# Reviewing a minibinder against a NADAR domain-containing protein

A tyrosine closes the target sequence, a NADAR domain-containing protein or one domain of it, and marks the edge of a mostly helical site. All structures and binding effects described here come from computation, and none has been measured.

Target: MSDYVFFWGHTGDGKSLGKEVFSQWFPASFQADGRIFSTTEQWMMFQKAVLFKDNHTASLILREPDPKKIKALGRKVKNFDEKTWDKYKYAIVLKGNYLKFTQNRKLLQVLLSYEGKTFVEASPYDKVWGIGLRATDKRALTETTWQGENLLGKALTKIANDLKDMY

Starting 82-residue binder: LKESLEAVLRRAEKVYEASDDYEEPAEMLKKRVHEVRAVLAKDPNDKEAQRQLEILQYLLRMILPKILANFTKMRRKHYDEQ

Here is the predicted structure of the unmutated complex.
């Protein structure tokens, strides 16, 4: 029953930065390979399009500021192969979040304020990136009863642990 | 600390030069960071420990871009082999 940090959603209270910064949809500009990305969702979907050589969709994603529309574009990536995506999706998200938090000092401070904790995406809908449960579900308190892989939570936990040793 | 900082860095450098895998050298440096921080927890004014921490953190930040490049390298190699 460890020190979990449950997060879900990209909307804050407008006063101070909180757990909303951990969402793939939270606005956070970062540079990679001569390009600027506005969210890690845009990064992830761009890398998906590149992985499957769908350059047209990759271009559309780069020009789209709305993460909801970016997610829809990602579903239209041509020649998608789930097995290939599953091999690379974690590393892609890990890299995008490394860039997000190392290039945005205020976000880095929020991330490191949870040092020693395990990040958990308490999404009732996402069983890949989250745990498939709301934070208020009793099963969220014990990893063995989670309904999802928590891959975003794992990535954030690794990034926080790595970056605490660098800053 | 039993091992000098220079000895730790030499061991990490040998692993780095022998391998395209930068994660093992990074883990060696992180282990030393934890040891140095334990010294600073007992004596926050230990100047040598402060110096070692600054050096280690700087080196780890310099390795990060190479770790990130490995993600791209592995993806391209896999795709080219198909």
């Amino acid at each position: 029953m460890s020190d979990y940090v449950f997060f879900w959603g990209h909307t804050g209270d407008g006063k101070s930065l909180g757990k909303e910064v951990f969402s793939q949809w939270f606005p956070a500009s970062f540079q990679a390979d001569g390009r600027i990305f506005s969210t890690t969702e845009q990064w992830m979907m761009f890398q998906k399009a590149v992985l499957f050589k769908d350059n047209h969709t990759a271009s559309l994603i780069l020009r789209e500021p709305d993460p909801k529309k970016i997610k829809a574009l990602g579903r239209k990536v041509k020649n998608f192969d789930e097995k290939t995506w599953d091999k690379y999706k974690y590393a892609i998200v890990l890299k995008g979040n490394y860039l997000k938090f190392t290039q945005n000092r205020k976000l880095l401070q929020v991330l490191l304020s949870y040092e020693g904790k395990t990040f958990v995406e308490a999404s009732p809908y996402d069983k890949v990136w989250g745990i498939g449960l709301r934070a208020t579900d009793k099963r969220a308190l014990t990893e063995t009863t989670w309904q999802g892989e928590n891959l975003l939570g794992k990535a954030l936990t690794k990034i926080a642990n790595d970056l605490k040793d660098m800053y | 600390l039993k091992e000098s900082l220079e000895a730790v860095l030499r061991r990490a450098e040998k692993v780095y030069e022998a391998s395209d895998d930068y994660e093992e050298p990074a883990e060696m440096l992180k282990k030393r960071v934890h040891e140095v921080r334990a010294v600073l927890a007992k004596d926050p004014n230990d100047k040598e420990a402060q110096r070692q921490l600054e050096i280690l953190q700087y080196l780890l930040r310099m390795i990060l871009p190479k770790i990130l490049a490995n993600f791209t390298k592995m993806r391209r190699k896999h795709y080219d082999e198909q």

The binder's second helix faces target Asp162 and Asp165. Its third runs from target Met166 and Tyr167 past Tyr98 to Tyr88. Each candidate is made from, and compared with, the working design, the best so far.

## Val33Ala + Leu60Lys + Phe71Tyr

Val33Ala + Leu60Lys + Phe71Tyr is predicted to be very harmful. Originally, Val33 and Leu60 rest against target Asp165, Leu60 also meets Met166, and Phe71 covers target Leu94 and Lys95. The candidate has no reliable pose; shrinking one nonpolar side chain and making two more polar may spoil that packing.

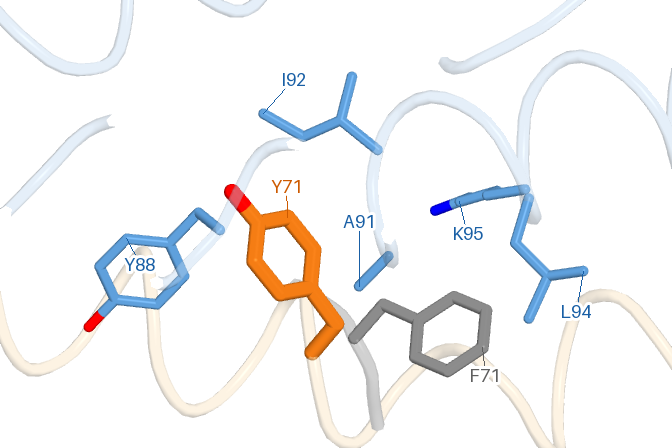
Phe71Tyr near target Leu94 and Lys95, with the old side chain gray, the new one orange and target residues blue. Throughout, dashed lines are the polar contacts of just the one model drawn; a bond that most other predictions lack is treated as absent in the text.

## Arg37Trp + Gln57Met + Thr72Ala

Computed binding goes down sharply with Arg37Trp + Gln57Met + Thr72Ala. Arg37 normally forms a salt bridge with target Asp165 and a hydrogen bond to the Lys164 backbone. Gln57 lies against target Met166 and Tyr167, and Thr72 hydrogen-bonds to target Lys95. The new pose is uncertain, but lost polar bonds are a plausible cause.

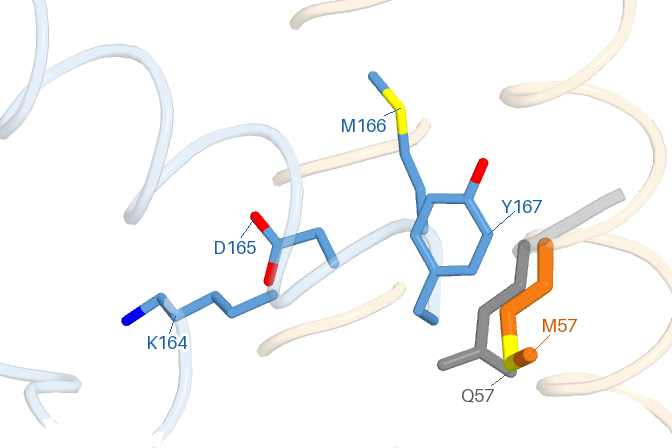
Gln57Met, laid onto the earlier pose, beside target Met166 and Tyr167.

## Arg61Glu

Arg61Glu is expected to reduce affinity greatly. The arginine lies along target Met166 and Tyr167 and hydrogen-bonds to the Met166 backbone. No dependable pose emerges, perhaps because glutamate cannot donate that bond and brings negative charge toward an acidic patch.

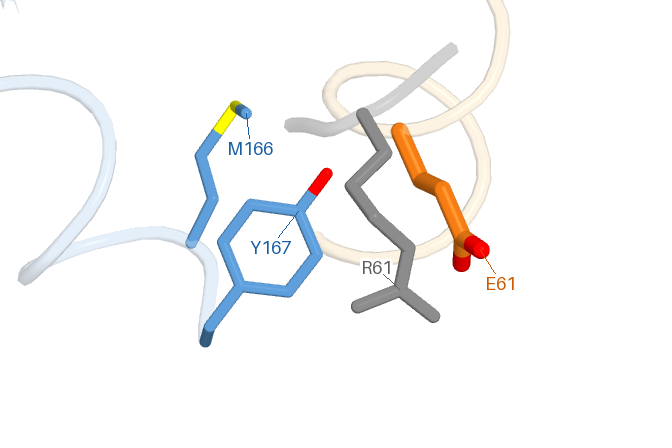
Arg61Glu beside target Met166 and Tyr167.

## Lys30Arg + His78Phe + Tyr79Phe

The Lys30Arg + His78Phe + Tyr79Phe candidate is predicted to bind worse. In the working design, Lys30 pairs with target Asp162, His78 hydrogen-bonds to target Tyr88, and Tyr79 touches target Lys53. Phenylalanine cannot make the histidine's bond, though an unresolved pose and combined mutations leave the cause open.

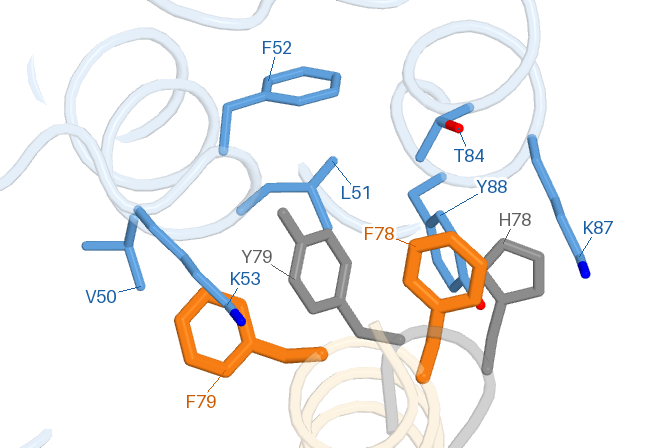
His78Phe + Tyr79Phe near target Lys53, Thr84 and Tyr88.

## Leu68Phe + Tyr79Gln

Leu68Phe + Tyr79Gln is predicted to destabilize the complex. Phe68 keeps target Lys95 and Tyr98 but trades Leu99 for Leu94, which binder Phe71 loses. Gln79 retains target Lys53 and adds a hydrogen bond to the Val50 backbone. The ring at 68 may crowd its neighbor, although neither mutation is tested alone.

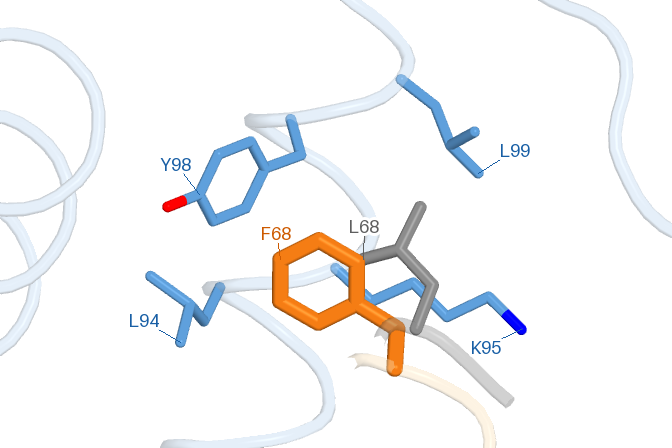
Leu68Phe among target Leu94, Lys95, Tyr98 and Leu99.

## Arg37Tyr + Phe71Val

Computed binding falls with Arg37Tyr + Phe71Val. Tyrosine cannot replace the salt bridge to target Asp165, and valine offers less surface to target Leu94 and Lys95. Either could matter, but the candidate cannot be placed with confidence.

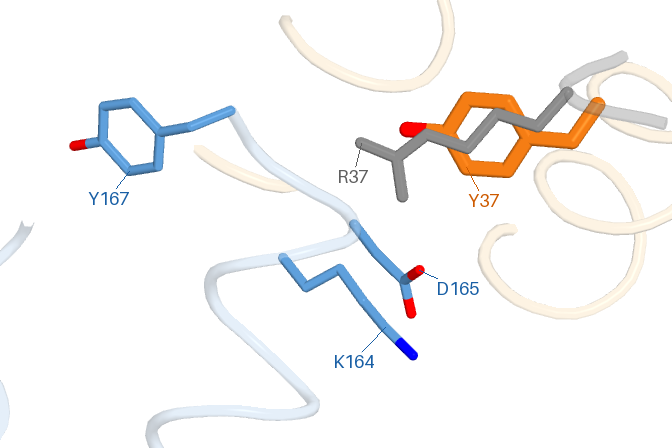
Arg37Tyr near target Lys164, Asp165 and Tyr167.

## Leu64Tyr + Tyr79Phe

Leu64Tyr + Tyr79Phe is expected to enhance affinity and becomes the working design. Where leucine touches target Tyr98 and Thr102, tyrosine spans Tyr98, Asp162 and Met166 and hydrogen-bonds to Asp162. Position 79 moves from target Lys53 to Val50. These changes apparently outweigh losses elsewhere: Phe71 leaves target Leu94 and Lys95, and Thr72 loses its bond to Lys95.

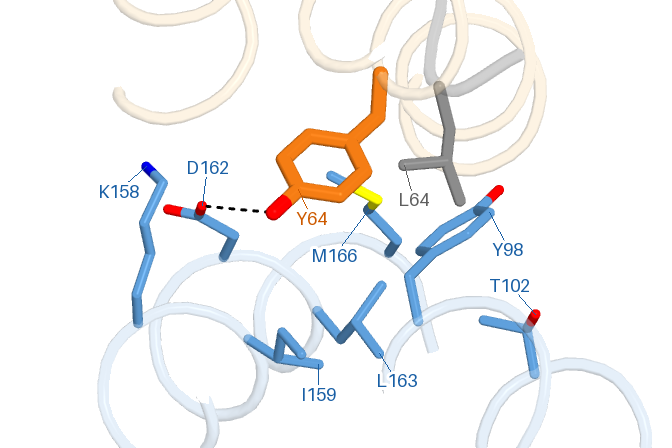
Leu64Tyr among target Tyr98, Thr102, Asp162 and Met166.

## Ala18Ser + Tyr64Leu

Ala18Ser + Tyr64Leu is predicted to be harmful. Position 18, in the first helix, makes no lasting target contact with either side chain. Leu64 returns to target Tyr98 and Thr102, giving up Asp162 and Met166. That loss probably explains the decline, even though the binder shifts and Phe71 picks up target Leu94, Lys95 and Tyr98.

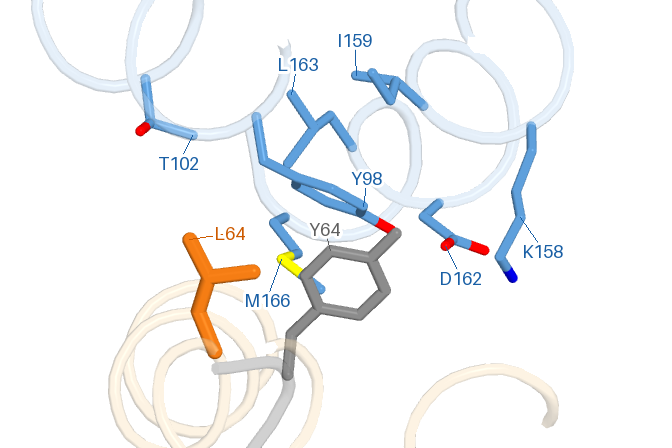
Tyr64Leu among target Tyr98, Thr102, Asp162 and Met166.

## Leu60Val + Phe71Asn

With Leu60Val + Phe71Asn, the design is predicted to bind far worse. Beforehand, Leu60 reaches target Asp165 and Met166, and Phe71 sits on target Ala91. Shorter valine and polar asparagine may fill these spaces poorly, though there is no trustworthy pose to confirm it.

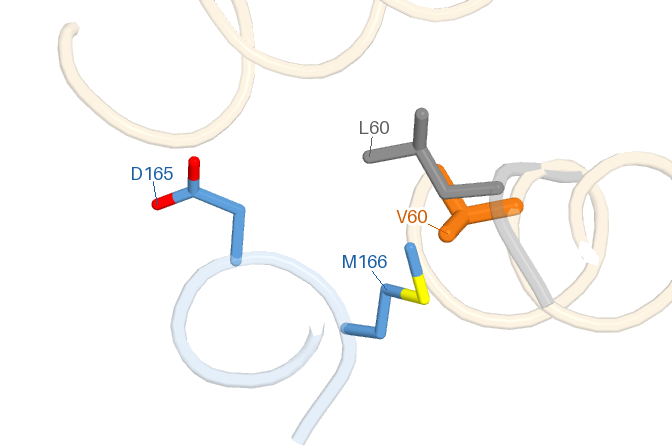
Leu60Val, laid onto the earlier pose, beside target Asp165 and Met166.

## Gln57Ala

Gln57Ala is predicted to destabilize the complex severely. Glutamine touches both target Met166 and Tyr167, whereas alanine reaches only Met166. This isolated mutation suggests that covering the terminal tyrosine matters.

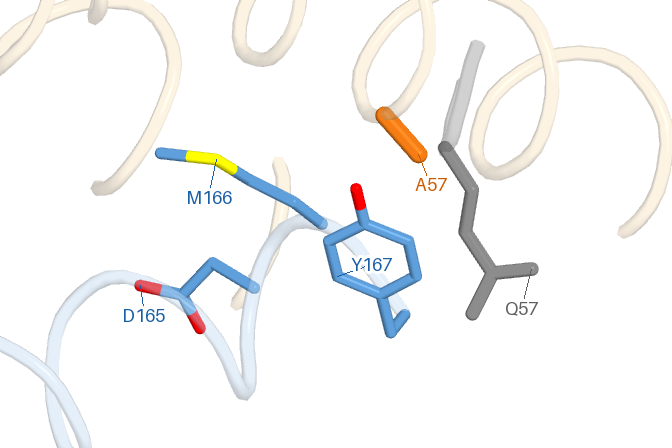
Gln57Ala beside target Met166 and Tyr167.

## Arg61Phe

Computed binding drops steeply with Arg61Phe, and the pose becomes uncertain. A ring could in principle lie against target Met166 and Tyr167, but like glutamate it cannot donate a hydrogen bond to the backbone. Both results point to a need for arginine's reach and positive, hydrogen-donating tip.

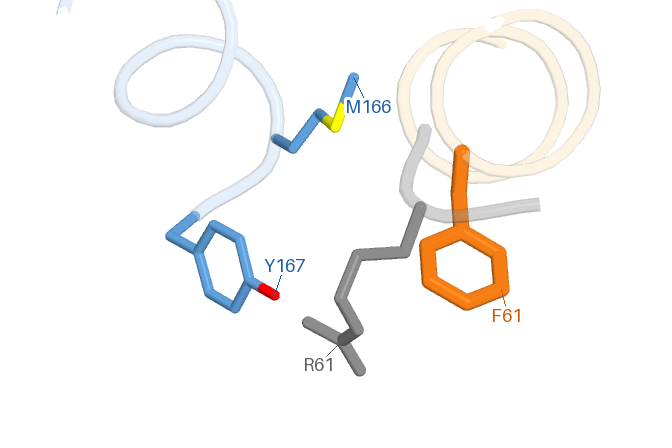
Arg61Phe beside target Met166 and Tyr167.

## Gln57Asn + Arg75His

Gln57Asn + Arg75His is expected to reduce affinity substantially. Both side chains get shorter. Asparagine may fall short of target Tyr167, while histidine may miss arginine's hydrogen bond to target Gln47 and its packing against Leu51 and Tyr88. No reliable pose is available to check either idea.

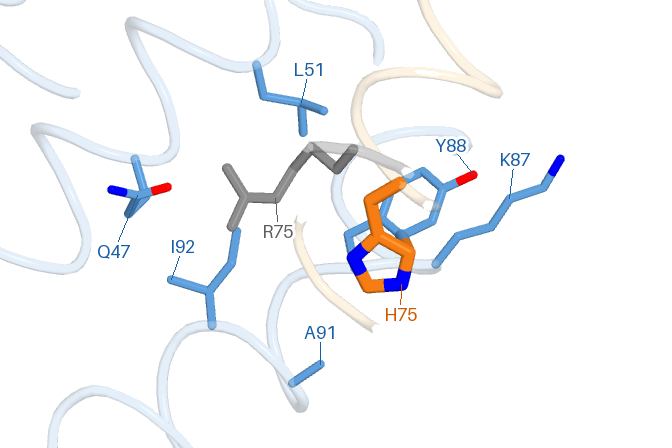
Arg75His near target Gln47, Leu51 and Tyr88.

## Arg75Trp

Arg75Trp is predicted to be helpful and is carried forward. The binder shifts, and tryptophan meets target Tyr90 in place of Gln47, Leu51 and Tyr88. Phe71 gains target Tyr90 and Leu94, and His34 settles against target Asp165. Lys30 loses its salt bridge, and Leu60 loses Asp165. Added aromatic packing plausibly outweighs these losses.

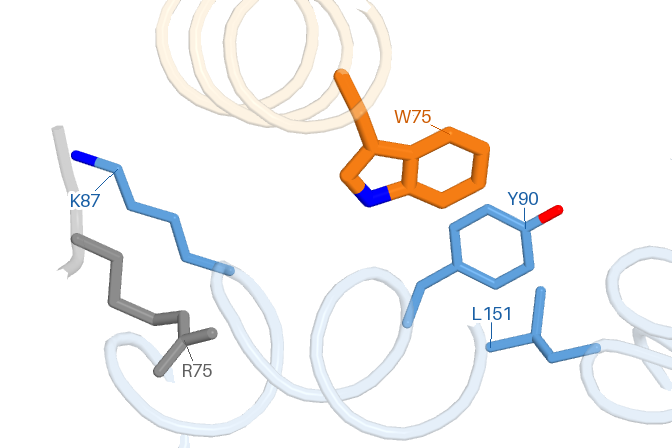
Arg75Trp near target Lys87, Tyr90 and Leu151, with the old binder laid onto the new pose.

## Glu13Lys + Tyr64Leu + Phe79Arg

Computed binding goes up with Glu13Lys + Tyr64Leu + Phe79Arg, and all three join the working design. Position 13 has no steady target partner before or after. Leu64 keeps target Tyr98 and Met166 but releases Asp162 and Leu163. Position 79 moves from target Asp86 and Lys87 to Val50, Leu51 and Lys53.

The pose shifts again, restoring the Lys30 salt bridge and the contacts of Leu68 and Thr72 with target Lys95. Leu68 leaves target Leu94, and Phe71 leaves target Tyr90 and Lys158. No single mutation can take the credit, and since Tyr64Leu also appears in an earlier decline, its effect may depend on its surroundings.

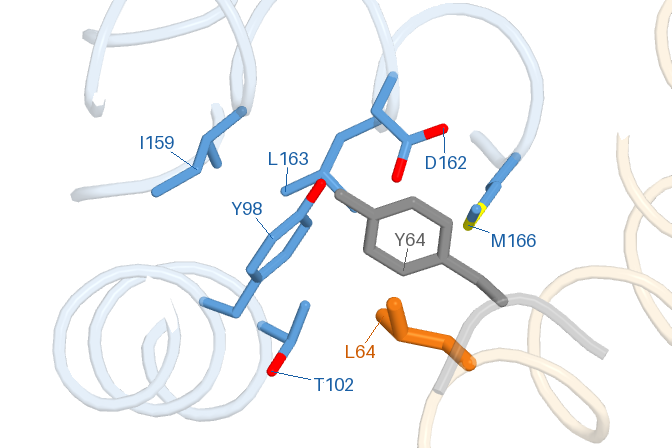
Tyr64Leu among target Tyr98, Asp162, Leu163 and Met166.

## Gln57Met + Leu68Phe + Phe71Gln

Gln57Met + Leu68Phe + Phe71Gln is predicted to be highly harmful. It alters the residue covering target Tyr167 and the nonpolar pair over target Leu94, Lys95 and Tyr98. Packing may suffer in both places, but the new contacts cannot be established.

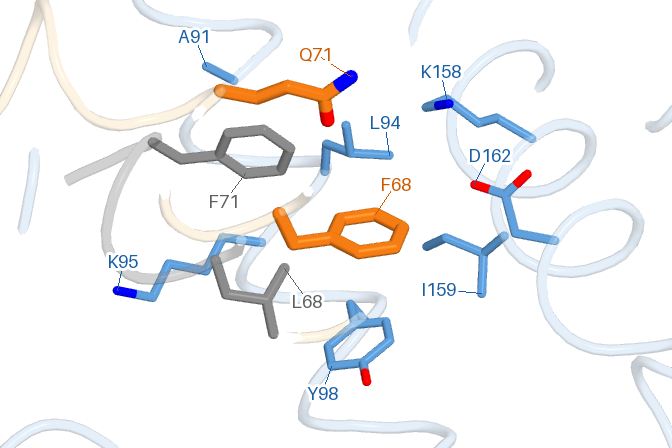
Leu68Phe + Phe71Gln near target Leu94, Lys95 and Tyr98.

## Lys30Phe + Arg37His + Arg61Phe

The Lys30Phe + Arg37His + Arg61Phe candidate is predicted to bind much worse. The original side chains supply salt bridges to target Asp162 and Asp165 and hydrogen bonds to the Lys164 and Met166 backbone. Largely uncharged rings probably cannot replace them, and no convincing pose results.

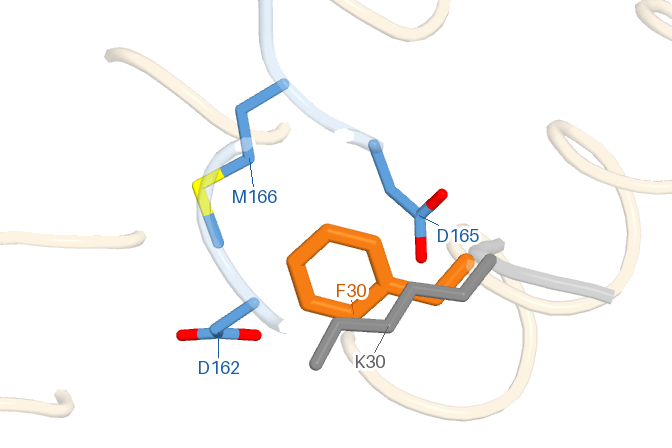
Lys30Phe, laid onto the earlier pose, near target Asp162 and Asp165.

## Glu13Lys + Arg75Trp + Tyr79Arg

These net mutations give the best design overall, which has a confidently modelled interface and is predicted to bind far better than the start.

Final binder: LKESLEAVLRRAKKVYEASDDYEEPAEMLKKRVHEVRAVLAKDPNDKEAQRQLEILQYLLRMILPKILANFTKMWRKHRDEQ

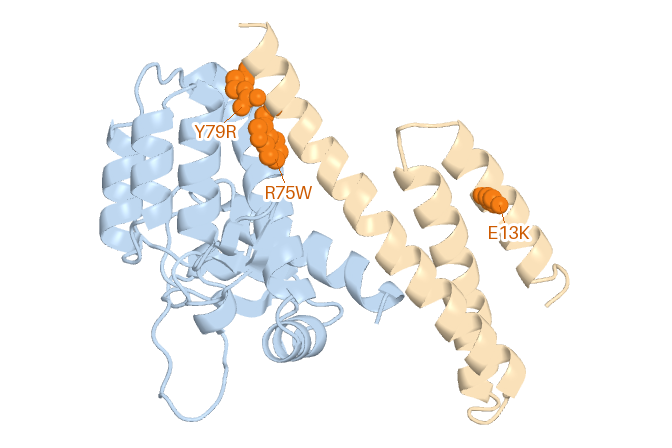
The final complex, with the target pale blue, the binder pale orange and side chains that differ from the start as orange spheres.

## What the target wants

Around target Asp162 through Tyr167, the predictions favor long, positive hydrogen-bond donors at binder positions 30, 37 and 61, leucine at 60, and a glutamine at 57 that reaches Tyr167. The evidence is firmest for Gln57 and Arg61, each tested alone.

Over target Leu94, Lys95 and Tyr98, they favor nonpolar binder Leu68 and Phe71, with Thr72 bonding to Lys95. Position 64 takes leucine or tyrosine, apparently depending on context.

At the far end they favor tryptophan at binder position 75, which in the final pose hydrogen-bonds to target Gln47 and nestles against Tyr88, Ala91, Ile92 and Lys95. Binder His78 bonds to Tyr88 and Arg79 lies along target Val50, Leu51 and Lys53, though neither contribution is isolated.

The predictions argue against shortening Gln57 or replacing Arg61 with an acidic or nonpolar residue. Less directly, they discourage rings at 37 and 68 and smaller or more polar side chains at 60 and 71.